# A nanobody against a Leptospira XRE family regulator

The target was an XRE family transcriptional regulator from Leptospira, or possibly one domain of it. Its site comprised helices and a nearby loop, with acidic side chains beside exposed hydrophobic ones.

Target sequence: MDYDPILKSIIQKIRNLRESRDMSQESVAGLEVSLRIYQKIEAGKGMPSLKTLLIIADSLGIHPKELLDVPLLRDRPLKKEFPKRKRQRVLEKKPELPLKKKTTKK

Starting nanobody: QWQLVESGGGLVQAGGSLRLSCTASGFTFSKARMGWYRQTAGNEREWVAFILTSGLPFYADSVKGRFTISRDNAKNTVYLQMNSLKPEDTAVYYCAAYLTWENRPSWGQGTPVTVSS

Every structure and effect described here was computed rather than measured, with effects judged from how a model rated the predicted interface. Numbering is sequential along each chain and follows no antibody scheme.

At the start, the binder's CDR1 loop reached target Glu32 and Asp58, CDR2 lay along the target helix bearing Lys51 to Asp58, and CDR3 covered the area around target Ser27 and Leu31. Each step made several binder edits to the incumbent, the best design so far, so no edit was tested alone.

## CDR2 and the helix face

Step 1 put methionine in place of Leu56, tyrosine in place of Phe58 and asparagine in place of Thr100. In CDR2, Leu56 had grazed target Leu54 and Phe58 had rested on target Lys51 and Leu54, while Thr100 in CDR3 had met target Ser59. The variant was predicted to bind far more weakly. It had no reliable pose, so any cost of the added polarity remained an inference.

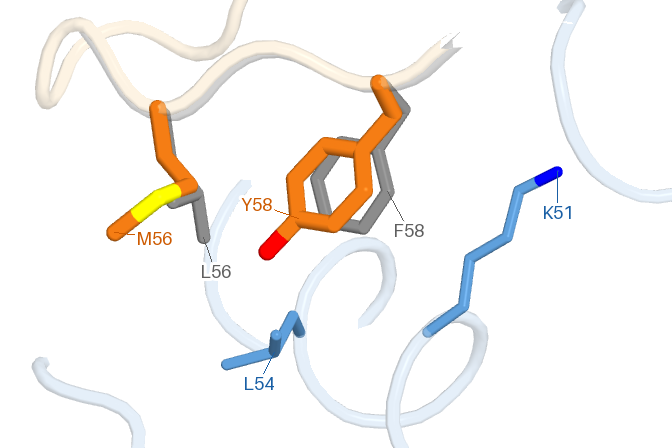
Tyr58 and Met56 overlaid on the earlier pose near target Lys51 and Leu54, with old side chains gray, new ones orange and target residues blue. Only one of the repeated predictions is pictured each time, with dashes for its possible hydrogen bonds; the discussion ignores those that don't recur across predictions.

Step 2 tried phenylalanine in place of Leu52, which had lain against target Leu54 and Asp58, and valine in place of Phe58, on the same helix. The pair was predicted to be strongly deleterious, and its placement was uncertain. Both residues stayed hydrophobic, suggesting that shape mattered too.

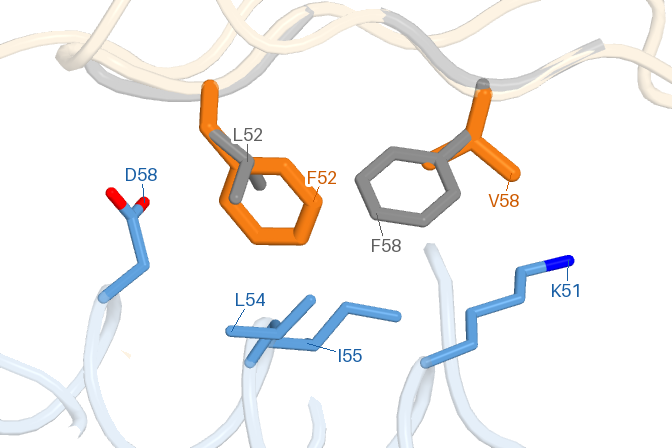
Phe52 and Val58 overlaid near target Lys51, Leu54, Ile55 and Asp58.

## CDR3 at the helix end

Step 3 introduced isoleucine in place of Thr100, beside target Ser59, and leucine in place of Trp101, which had leaned on target Arg21 and Leu60. This design was expected to be a stronger binder and became the incumbent. Ile100 kept the Ser59 contact and hydrogen bonded through its backbone to target Ser27, while Leu101 found no consistent partner. Binder Tyr98 and Asn103 gained hydrogen bonds to the target backbone at Glu26 and Ser27, respectively, so CDR3 may have settled more snugly.

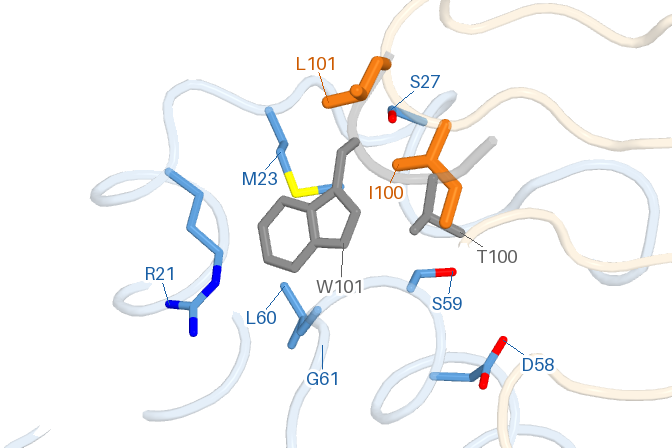
Ile100 and Leu101 near target Arg21, Ser27, Ser59 and Leu60.

## Around the acidic residues

Step 4 placed lysine in place of Phe50 and serine in place of Tyr98. Phe50 in CDR2 had contacted target Glu32, Lys51 and Ile55, and Tyr98 had covered target Ser27, Gly30 and Leu31 besides bonding to Glu26. Much weaker binding was predicted, with no dependable pose. Removing both rings probably cost broad packing surfaces.

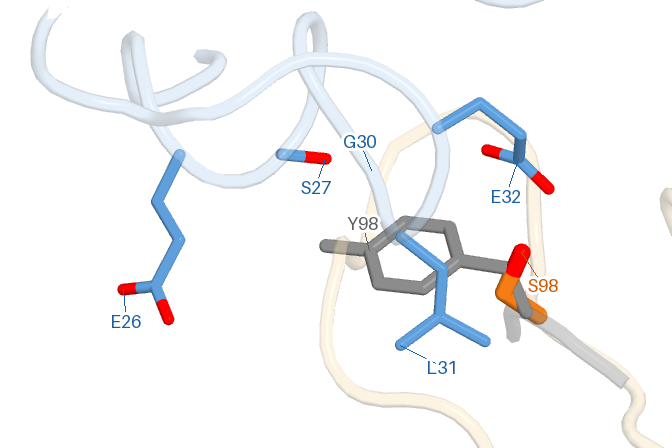
Ser98 overlaid near target Glu26, Ser27, Gly30 and Leu31.

Step 5 combined lysine in place of Arg33 with asparagine in place of Phe50. Arg33 in CDR1 had formed salt bridges with target Glu32 and Asp58 and a hydrogen bond to target Ser59, sharing Glu32 with Phe50. The result was expected to be a far weaker binder, and its contacts were unresolved. Lysine retained the charge, so charge alone apparently could not hold this region together.

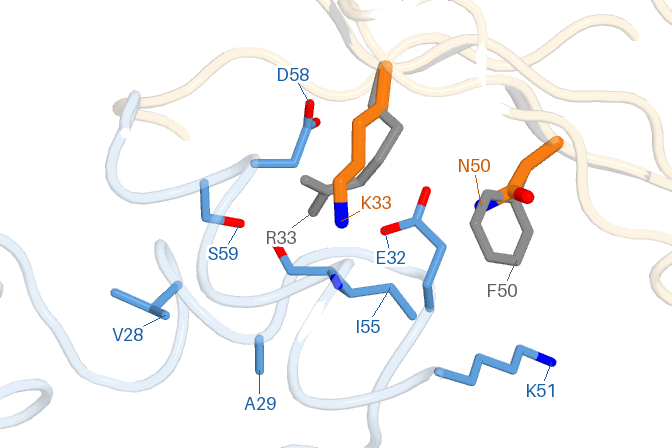
Lys33 and Asn50 overlaid near target Glu32, Ile55, Asp58 and Ser59.

Step 6 used tyrosine in place of both Arg33 and Phe50, the partners of target Glu32, and asparagine in place of Thr53, whose backbone and side chain had hydrogen bonded to target Asp58. These edits were predicted to be highly deleterious. No clear pose emerged, but the tyrosines may have crowded the acidic patch.

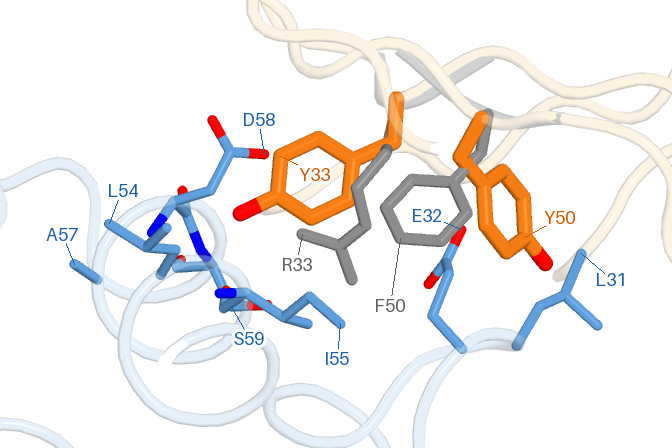
Tyr33 and Tyr50 overlaid near target Glu32, Ile55 and Asp58.

## The CDR3 and CDR2 flanks

Step 7 put glycine in place of Asn103, which had hydrogen bonded to target Ser24 and Ser27, and aspartate in place of Pro105, which had sat on target Leu31. The variant was predicted to bind much more weakly and could not be placed reliably. A looser CDR3, or a charge beside leucine, might have been responsible.

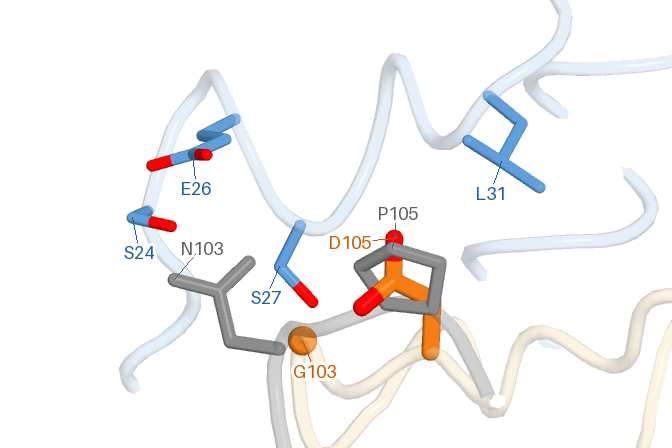
Gly103 and Asp105 overlaid near target Ser24, Ser27 and Leu31.

Step 8 brought glycine in place of Leu52, tryptophan in place of Ile100 and asparagine in place of Pro105. The old side chains had touched the target at Leu54 and Asp58, at Ser59, and at Leu31, respectively. A far weaker binder was expected, with no settled pose. Glycine may have left a gap while tryptophan demanded too much room.

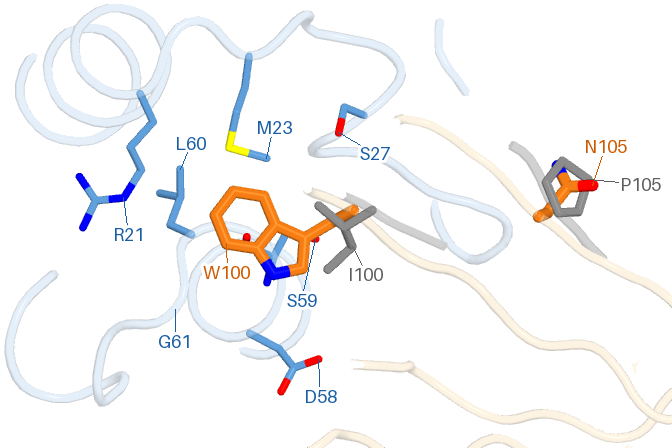
Trp100 and Asn105 overlaid near target Met23, Ser27 and Ser59.

Step 9 tried arginine in place of Leu52, beside target Leu54 and Asp58, and isoleucine in place of Pro105, beside target Leu31. The combination was predicted to be severely deleterious, leaving its contacts unknown. Although arginine can pair with aspartate, its long charged chain may have fitted poorly in the leucine's space.

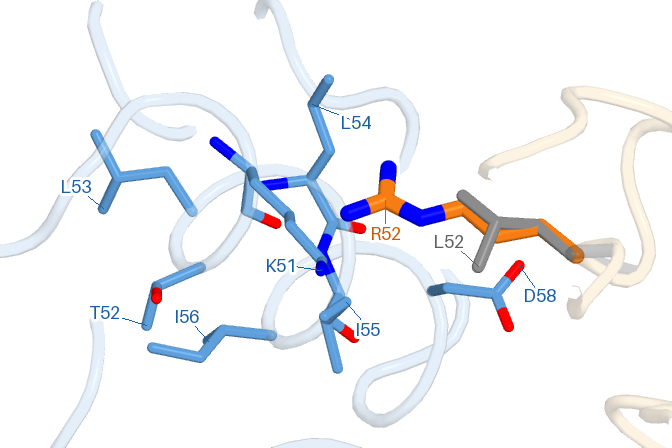
Arg52 overlaid near target Lys51, Leu54, Ile55 and Asp58.

Step 10 paired lysine in place of Arg33, the bridge between target Glu32 and Asp58, with isoleucine in place of Leu52, on the target helix. This variant was predicted to bind far more weakly and lacked a trustworthy pose. Both edits preserved chemical class, which pointed to hydrogen bond geometry or side-chain branching as possible causes.

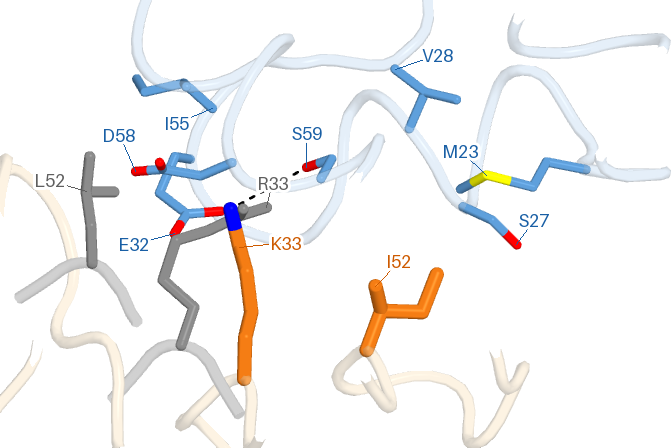
Lys33 and Ile52 near target Glu32, Ile55, Asp58 and Ser59.

Step 11 introduced aspartate in place of Ser54, tryptophan in place of Ile100 and tyrosine in place of Asn103. Ser54 had brushed target Asp58, and the other two had bonded to target Ser27. The design was expected to be a much weaker binder, of uncertain orientation. Repulsion between aspartates and crowding in CDR3 were both plausible.

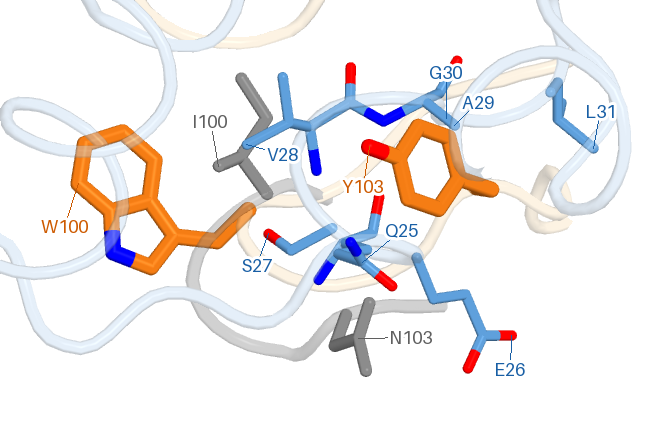
Trp100 and Tyr103 overlaid near target Glu26, Ser27 and Leu31.

Step 12 put glycine in place of both Ile100 and Asn103, which had rested on target Ser59 and Ser27, respectively. The edits were predicted to be strongly deleterious, and no firm pose was found. Glycine offers no side chain for packing and probably made the loop harder to order.

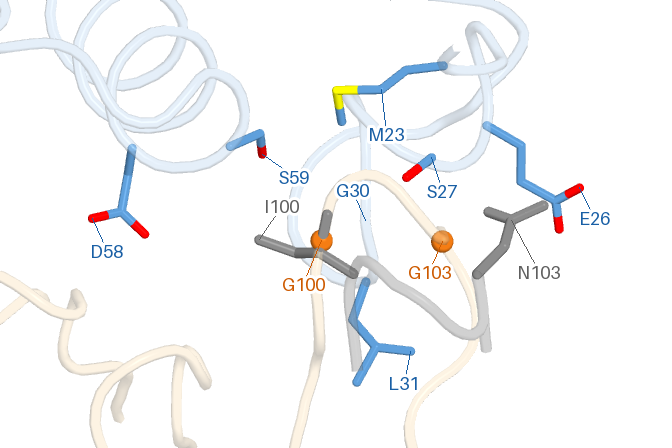
Gly100 and Gly103 overlaid near target Met23, Ser27 and Ser59.

Step 13 used asparagine in place of Thr53, the partner of target Asp58, and glutamine in place of Phe58, which had covered target Lys51 and Leu54. Far weaker binding was predicted, without interpretable contacts. The amides may have reproduced neither threonine's bonding geometry nor the ring's nonpolar face.

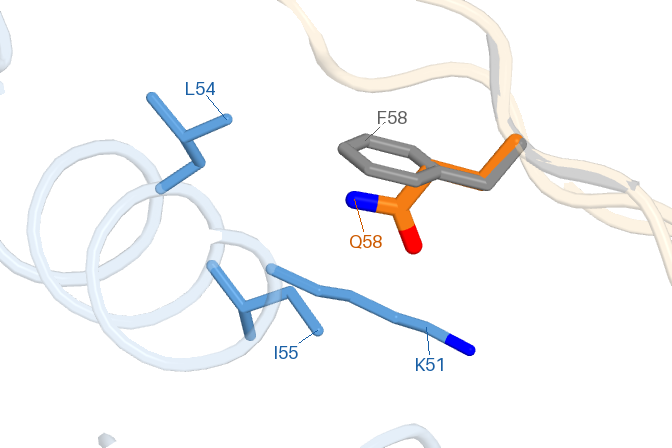
Gln58 overlaid near target Lys51, Leu54 and Ile55.

## Target Ser59 and its surroundings

Step 14 tried isoleucine in place of Leu99, which had no consistent target contact, and proline in place of Ile100, which had met target Ser27 and Ser59. The pair was predicted to be beneficial and was carried forward. Ile99 still had no steady partner, Pro100 rested on target Ser59, and binder Leu101 now reached target Met23. Hydrogen bonds were lost from position 100 to target Ser27, and from binder Tyr98 and Asn103 to the target backbone at Glu26 and Ser27. The contacts did not clearly explain the gain, though proline may have stiffened CDR3 in a useful shape.

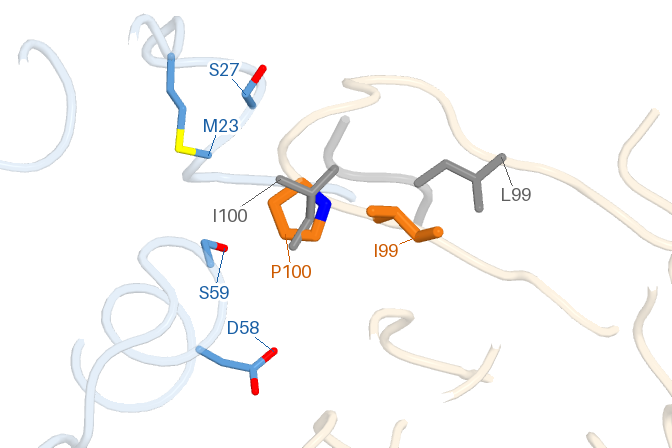
Pro100 and Ile99 near target Met23, Ser27, Asp58 and Ser59.

Step 15 brought glutamine in place of Arg33, arginine in place of Leu101 and serine in place of Pro105. Arg33 had engaged target Glu32, Asp58 and Ser59, while Leu101 had touched target Met23 and Pro105 target Leu31. The variant was predicted to bind more tightly and became the incumbent.

Gln33 gave up the salt bridges but hydrogen bonded to target Asp58 and Ser59, and target Glu32 gained a hydrogen bond from Tyr37 and packing from Trp47 in the binder framework. Arg101 stayed on target Met23, Ser105 only grazed target Leu31, and binder Trp107 lost that leucine. Binder Leu52 shifted from target Leu54 to Ile55, and binder Phe50 left target Lys51. The binder seemed to have reseated itself, with its framework perhaps compensating for the lost salt bridges.

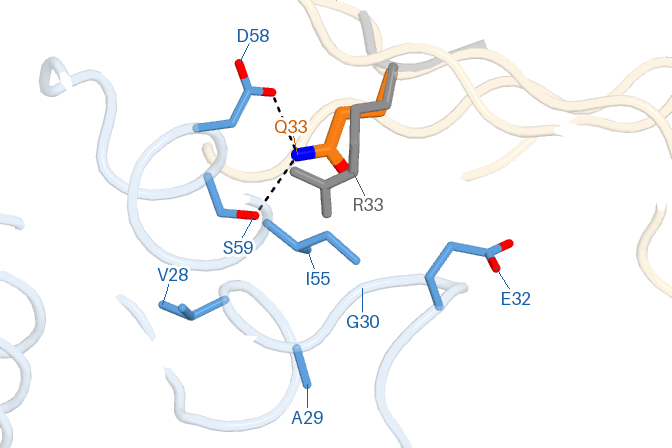
Gln33 near target Glu32, Ile55, Asp58 and Ser59.

Step 16 put histidine in place of Leu52, lysine in place of Ser54 and glutamate in place of Pro100. Leu52 had lain on target Ile55 and Asp58, the Ser54 backbone had bonded to that aspartate, and Pro100 had touched target Ser59. A much weaker binder was expected, and no convincing pose appeared. Burying polar groups at positions 52 and 100 may have been costly.

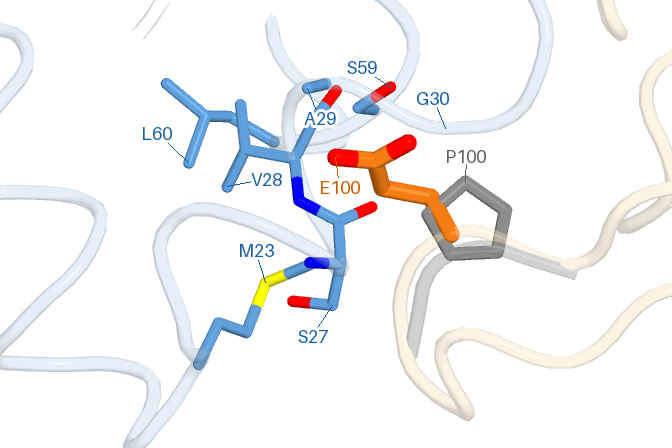
Glu100 overlaid near target Met23, Ser27 and Ser59.

Step 17 combined isoleucine in place of Leu56, histidine in place of Phe58 and arginine in place of Pro100. The first two had shared target Leu54, and the proline had met target Ser59. This set was predicted to be highly deleterious, with its placement unresolved. Histidine possibly covered the helix less well, or arginine overfilled the proline's space.

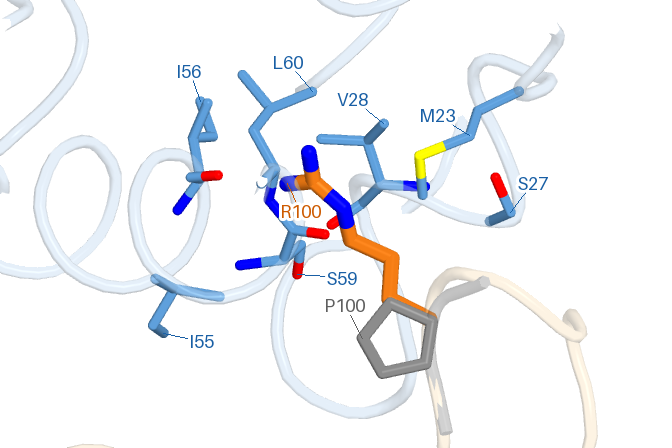
Arg100 overlaid near target Met23, Val28, Ile55 and Ser59.

Step 18 introduced lysine in place of Phe50, histidine in place of Leu52 and leucine in place of Tyr98. The old residues had contacted the target at Glu32, at Ile55 and Asp58, and at Ser27, Gly30 and Leu31, respectively. The variant was predicted to bind far more weakly and had no reliable pose. Lost packing probably contributed, and leucine lacked a hydroxyl to bond with the target backbone.

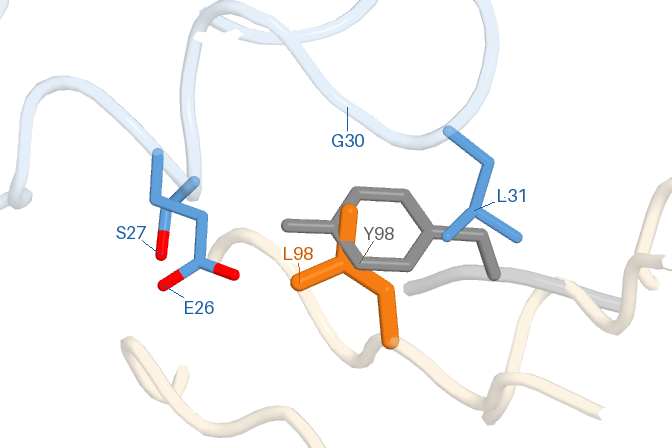
Leu98 near target Glu26, Ser27, Gly30 and Leu31.

## The whole interface

The best design came from step 15 and was predicted to bind far more tightly than the start. It carried the edits Gln33, Ile99, Pro100, Arg101 and Ser105.

Final nanobody: QWQLVESGGGLVQAGGSLRLSCTASGFTFSKAQMGWYRQTAGNEREWVAFILTSGLPFYADSVKGRFTISRDNAKNTVYLQMNSLKPEDTAVYYCAAYIPRENRSSWGQGTPVTVSS

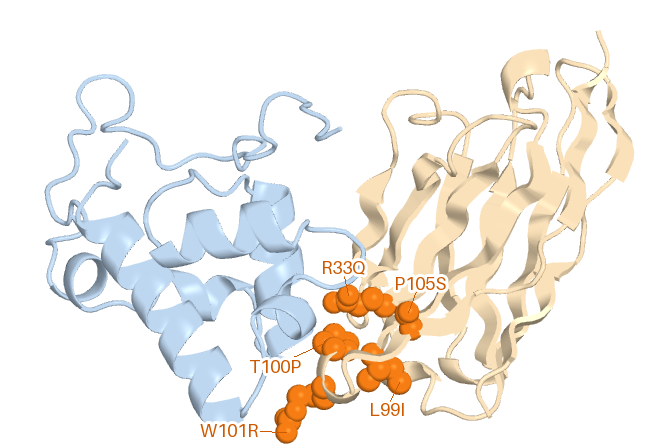
The final complex, with the target pale blue, the binder pale orange and side chains that differ from the start as orange spheres.

The predictions favored hydrogen bonding partners for the target's acidic residues: binder Gln33, Thr53 and the Ser54 backbone for Asp58, and framework Tyr37 and Trp47 for Glu32. A positive charge at position 33 was not required. Around these bonds they favored nonpolar packing from binder Phe50, Leu52, Leu56 and Phe58, with Tyr98 spanning target Ser27, Gly30 and Leu31. In CDR3 they favored a compact nonpolar residue at position 100, proline or isoleucine, and retained Asn103, while positions 101 and 105 accepted some polar replacements.

Because edits came in groups, the cautions were tentative for any single position. The predictions disfavored combinations that removed the rings at binder positions 50, 58 or 98, replaced Leu52, Thr53 or Asn103, or put glycine, a bulky residue or a charge at position 100.